# Shaping a minibinder for ribonuclease VapC

The target is VapC, a bacterial ribonuclease from a family of toxin–antitoxin toxins.

Target sequence: MIIDTSALIAVLTGEEGSEALVEAIVAERGGIPAPAMVEFVRVASNQRFGLRAEAEDMLAKFERRGCATLAFTHDHARIANEAEPLYGSGNGNGGPLNLLDLMVYAVARERGEPLLCTGKDFAVTDIALHKASRPW

Starting sequence of the 66-residue binder: MKLIEYLAEQGMPFPVVILKVLIKMHKRRKRAKGESDEGVDDLSPEQLERMYDSFFAGDDEAALAQ

Predicted complex (target, then binder):
């Protein structure tokens, strides 16, 4: 199971459906791609939330519970670049995945593991979504 | 459950979500053993805090042994 930033934000803020995300993390532990860790802290830090310290604490707590931290590799960069014209939102491509989403996609695709996320953005791709995900 | 309500009112949603899940897991564990889960909803703030802290210390058995 690969954990996207959207799932981490949903847990941090207690969004509807966040209990199911926590249950999946507790049961399976999962892996957090390094790009998702960076995005999560930055999104949590913005003026809307103001939850930087809480986000950093949450990552530390999940790591102590056995969530892996997953490196972003050269092979992942290759996969992300190949996916950009298919799913990317930049360069007029019209897809749903921003730059950091493409990087998370690449880690999940390379590992062949389902993605834990919220929203519809990853649902259009060829990767499987975890059953606890909220694709819409 | 006064601790969960207090934390929600203080804008601390992460501890709230975790505690709700831990309580749910605790009830499932008791039912799997054939035990009553009646007292689980009456856990004190101190018991809930211990459950939370023990869970993140990696000790599932201590966290759920309440």

The site on the target is mostly helical. Its hydrophobic residues V11, V22, V26, M58 and F62 are accompanied by acidic E19 and E23 and basic K61 and R65. The binder faces them mainly with helices 2 and 3.

All structures and changes in binding described here come from computation, not experiment. Each variant edits the binder and is compared with the parent sequence, meaning the best design up to that point.

## The helix 2 and helix 3 face

Q: What happens with K24D in helix 2 and F55M in helix 3?

A: The predicted effect is strongly negative. In the parent sequence, K24 forms a salt bridge with target E23, while F55 lies against target V26 and R65 and makes a backbone hydrogen bond to the latter. The variant cannot be placed reliably on the target. Aspartate may repel the glutamate, and methionine lacks a flat ring, but their effects cannot be separated.

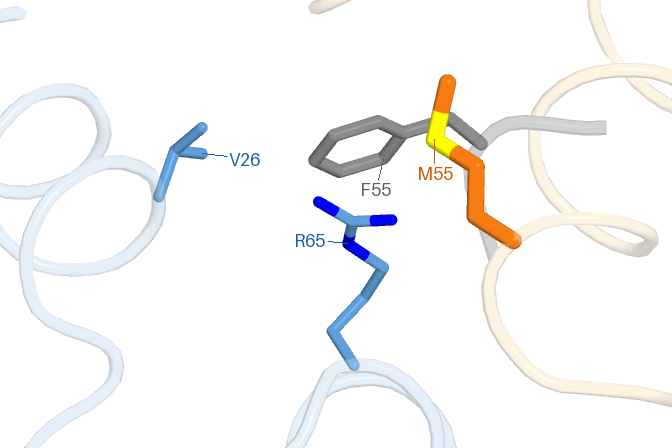
F55M is laid onto the earlier design's pose, with the old side chain gray, the new one orange, and target V26 and R65 blue. Each close-up shows one of several predicted models, with close polar atoms joined by dashes; some don't hold up in repeat predictions, and the text doesn't count them.

Q: How does F14V in helix 2 fare alongside F55Y?

A: The pair is predicted to weaken binding greatly. Binder F14 normally nestles among target V11, M58, K61 and F62, and no dependable arrangement emerges for the variant. Valine may be too short to fill that patch, while tyrosine adds a hydroxyl that could be costly to bury.

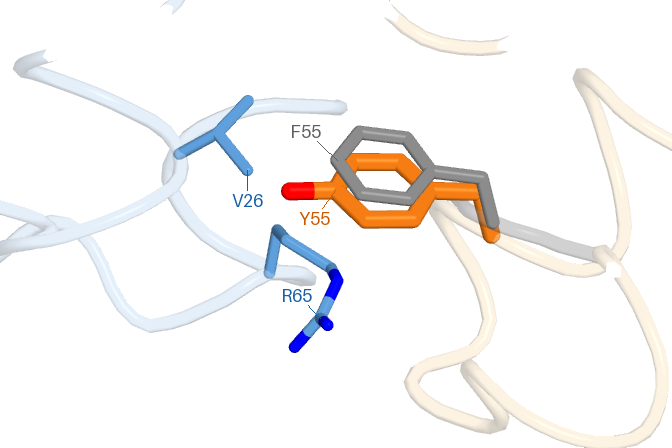
F55Y is shown with target V26 and R65.

Q: What about V17A in helix 2 with Y52F in helix 3?

A: This variant is disfavored by the calculation. In the parent sequence, V17 touches target S18, E19 and V22, and Y52 leans on target K61. The variant's own contacts are uncertain. Both edits remove atoms, so either could loosen the fit.

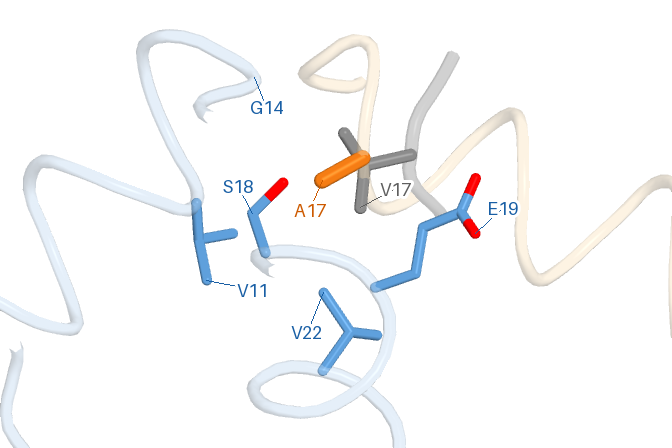
V17A is shown with target V11, G14, S18, E19 and V22.

Q: What does F55D do on its own?

A: It is predicted to destabilize the complex severely, leaving no trustworthy binding geometry. A short, charged side chain probably cannot replace a ring resting on target V26 and R65, even though it could in principle pair with arginine. The starting design remains the parent sequence.

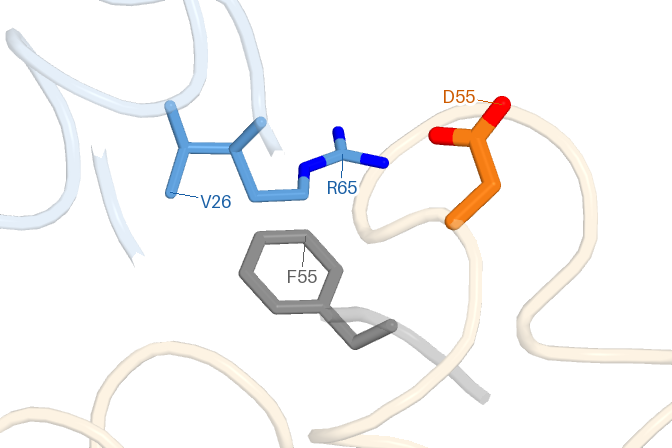
F55D is laid onto the earlier design's pose beside target V26 and R65.

## The target's loop and the neighboring helices

Q: What follows from P13M, early in helix 2?

A: The modelled interface improves greatly. Binder P13 touches only target T13, whereas methionine also reaches G14 in the target's loop. The longer, flexible side chain plausibly covers this edge better, and removing proline may also free the binder's backbone. P13M is carried forward.

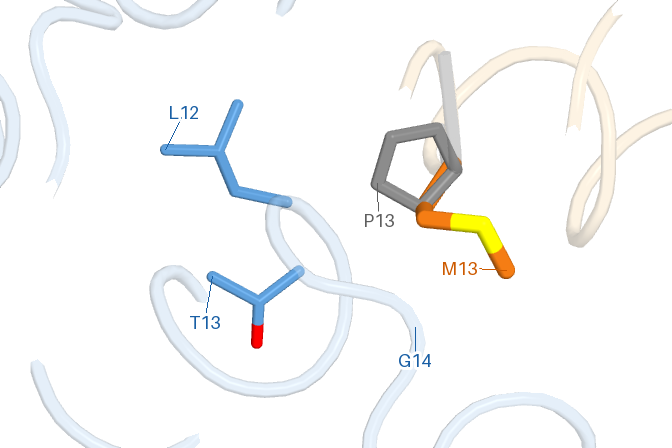
P13M is shown with target L12, T13 and G14.

Q: How do V21W in helix 2 and F56W in helix 3 behave together?

A: Predicted binding is essentially unchanged. Binder position 21 trades target E19 for V26 while keeping V22 and E23, and position 56 adds target F62 to K61 and R65. Elsewhere, binder V17 loses target V22, binder M25 loses target V26, and binder K24 loses its salt bridge to target E23. Gains and losses appear to cancel, and neither edit is kept.

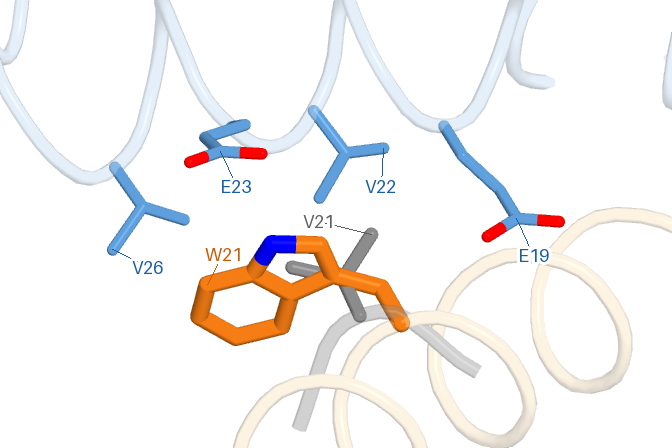
V21W is shown with target E19, V22, E23 and V26.

Q: What is the effect of L3Y in helix 1?

A: The predicted effect is neutral. Neither side chain has a lasting contact with the target. Binder F14 loses touch with target K61, at no evident cost, and the parent sequence stays as it is.

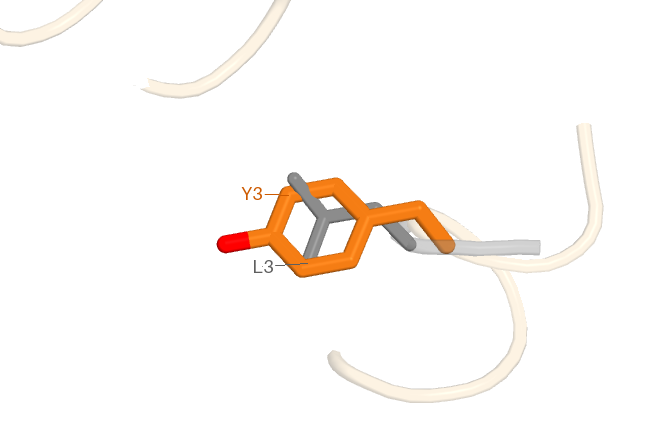
L3Y is shown, with no target residue near enough to draw.

Q: What comes of combining M13P and I18Y, both in helix 2?

A: The calculation strongly disfavors the pair. In the parent sequence, M13 meets target T13 and G14, and I18 meets target V22, but the variant's placement is unresolved. Restoring proline undoes an earlier large gain, so the loss need not come from the bulkier tyrosine.

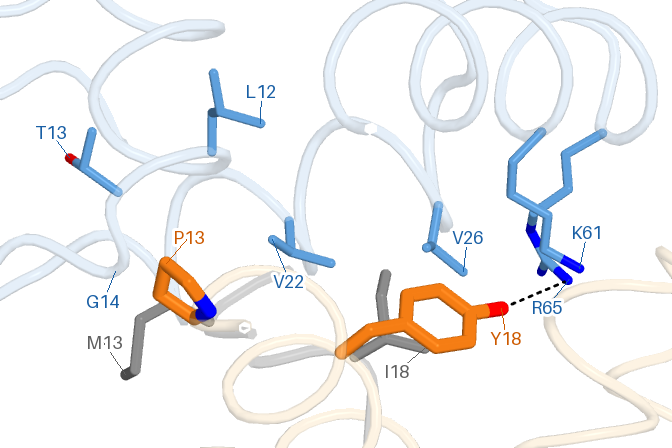
M13P and I18Y are shown with target residues including T13, G14, V22 and V26.

Q: And M13F?

A: It is predicted to weaken binding. Phenylalanine reaches target T13 and G14 just as methionine does, so the contacts do not explain the difference. A flexible chain may follow this surface better than a rigid ring, and M13 stays.

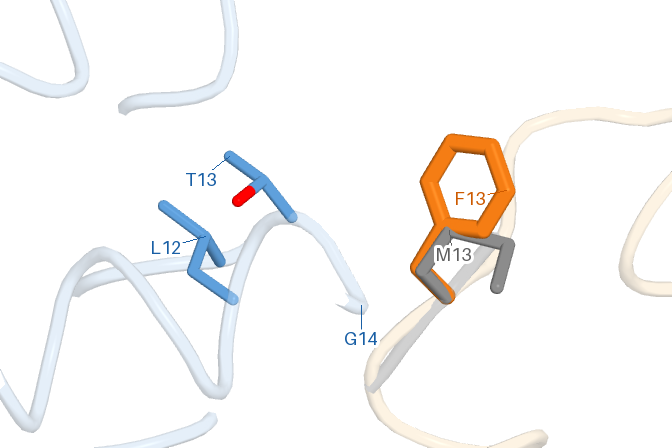
M13F is shown with target L12, T13 and G14.

## The binder's framework and its aromatic contacts

Q: What do K2T, in the opening loop, and H26L, in helix 2, do?

A: Together they are predicted to stabilize the complex. Neither binder position engages the target steadily, before or after. The effect may be indirect, perhaps through leucine's preference for helices, but neither edit can be credited alone. Both join the parent sequence.

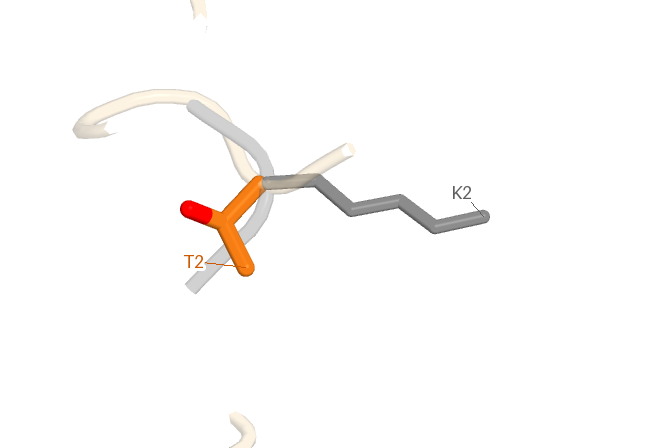
K2T is shown, with no target residue near enough to draw.

Q: How does F55Q compare?

A: The modelled interface deteriorates sharply. Glutamine hydrogen-bonds to target R65 but gives up the ring's packing against target V26 and R65. Binder D60 also loses its salt bridge to that arginine, and binder F14 parts from target K61. As with aspartate, a polar group seems a poor substitute for nonpolar surface.

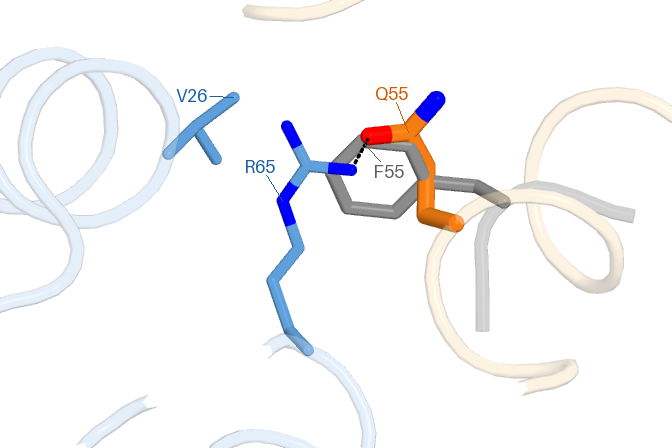
F55Q is shown with target V26 and R65.

Q: What does P45A in helix 3 do?

A: The calculation finds little difference. Neither proline nor alanine makes a persistent contact with the target, and the edit is not adopted here.

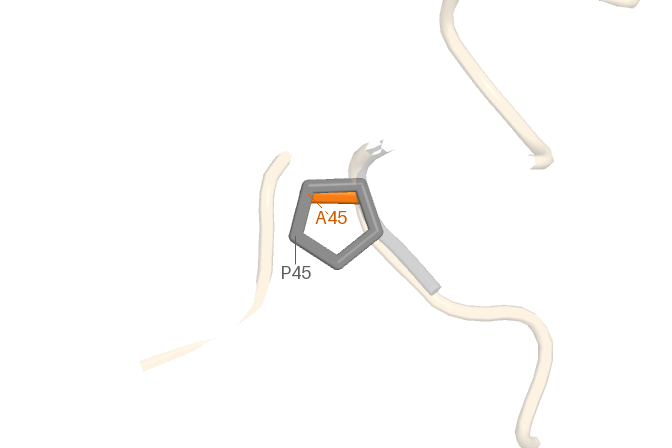
P45A is shown, with no target residue near enough to draw.

Q: What happens when K24E accompanies F55R?

A: Binding is predicted to weaken greatly. In the current parent sequence, K24 forms salt bridges with target E19 and E23, and F55 covers target V26 and R65. The variant has no reliable bound arrangement. Each edit would bring like charges together, so repulsion at either spot is a plausible cause.

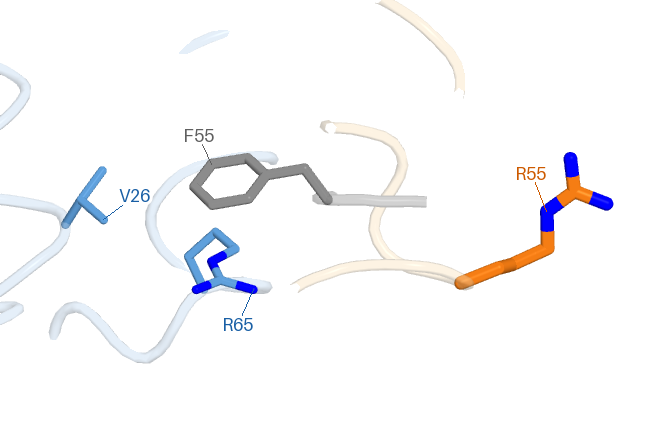
F55R is laid onto the earlier design's pose beside target V26 and R65.

Q: How does F14H fare with D60V in helix 4?

A: The predicted effect is large and negative. Histidine puts a more polar ring where binder F14 meets target V11, M58, K61 and F62, and valine cannot make the salt bridge from binder D60 to target R65. Either could be responsible, and the new contacts cannot be modelled with confidence.

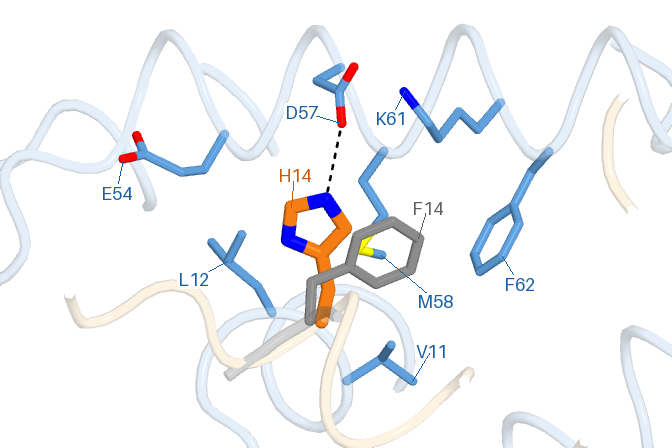
F14H is shown with target residues including V11, M58, K61 and F62.

Q: What if P45A is paired with L64F in helix 4?

A: This variant is favored by the calculation. Neither position holds a steady target contact in either design, so the contacts offer no explanation. Since P45A alone is neutral in the same parent sequence, the gain probably comes from L64F or from the combination. Both are carried forward.

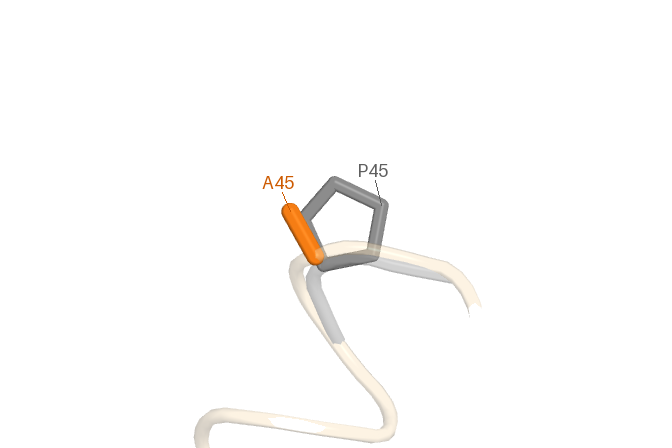
P45A is shown, with no target residue close enough to include.

Q: What results from V21L with F55W?

A: The pair is predicted to destabilize the complex. Tryptophan keeps the contacts with target V26 and R65, including the backbone hydrogen bond, while leucine exchanges target E19 for V26. Binder V17, I18 and K20 lose contact with target S18, V22 and E19, respectively. Extra bulk from either edit may nudge helix 2 out of place, and neither is kept.

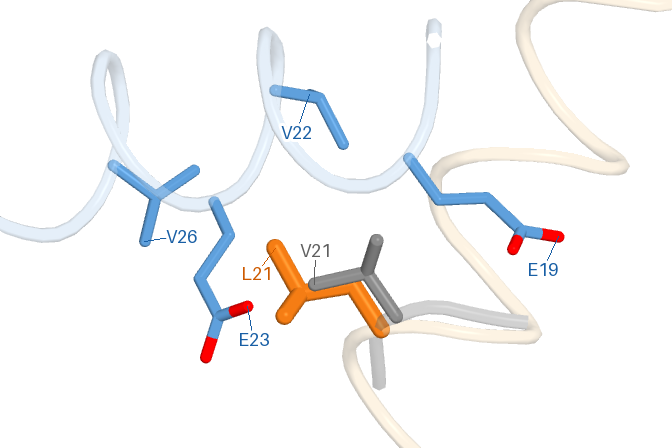
V21L is shown with target E19, V22, E23 and V26.

## The whole interface

The best design overall carries K2T, P13M, H26L, P45A and L64F. It is predicted to bind far better than the start, with a confidently modelled interface.

Final sequence: MTLIEYLAEQGMMFPVVILKVLIKMLKRRKRAKGESDEGVDDLSAEQLERMYDSFFAGDDEAAFAQ

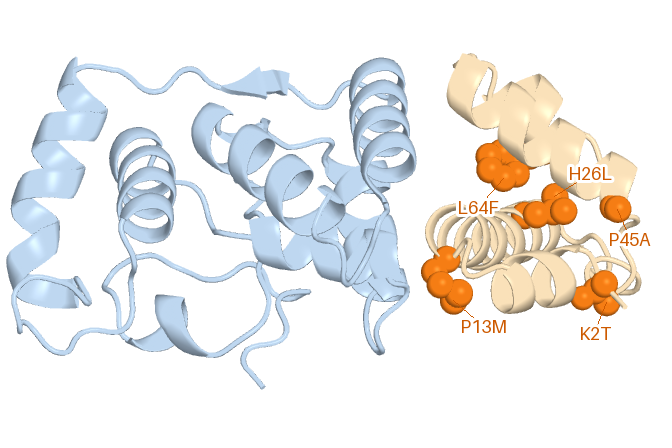
The final complex has the target in pale blue, the binder in pale orange, and the side chains that differ from the start as orange spheres.

The predictions favor a snug hydrophobic center bordered by complementary charges. Single edits give the clearest evidence: methionine at binder position 13, beside target T13 and G14, is preferred to proline or phenylalanine, and phenylalanine at binder position 55, against target V26 and R65, is much preferred to aspartate or glutamine.

Paired edits and modelled contacts more tentatively support keeping binder F14 in the patch around target M58 and F62, with compact aliphatic side chains at binder positions 17, 18 and 21 around target V22. At the border, binder K24 and R28 supply positive charge to the target's E19 and E23 region, and binder D60 pairs with target R65.

The calculations argue against polar replacements for F55 and, less directly, against trimming the hydrophobic contacts or placing like charges face to face. Added bulk at binder positions 21, 55 and 56 brings no predicted gain in the pairs tried, whereas some edits away from the interface do.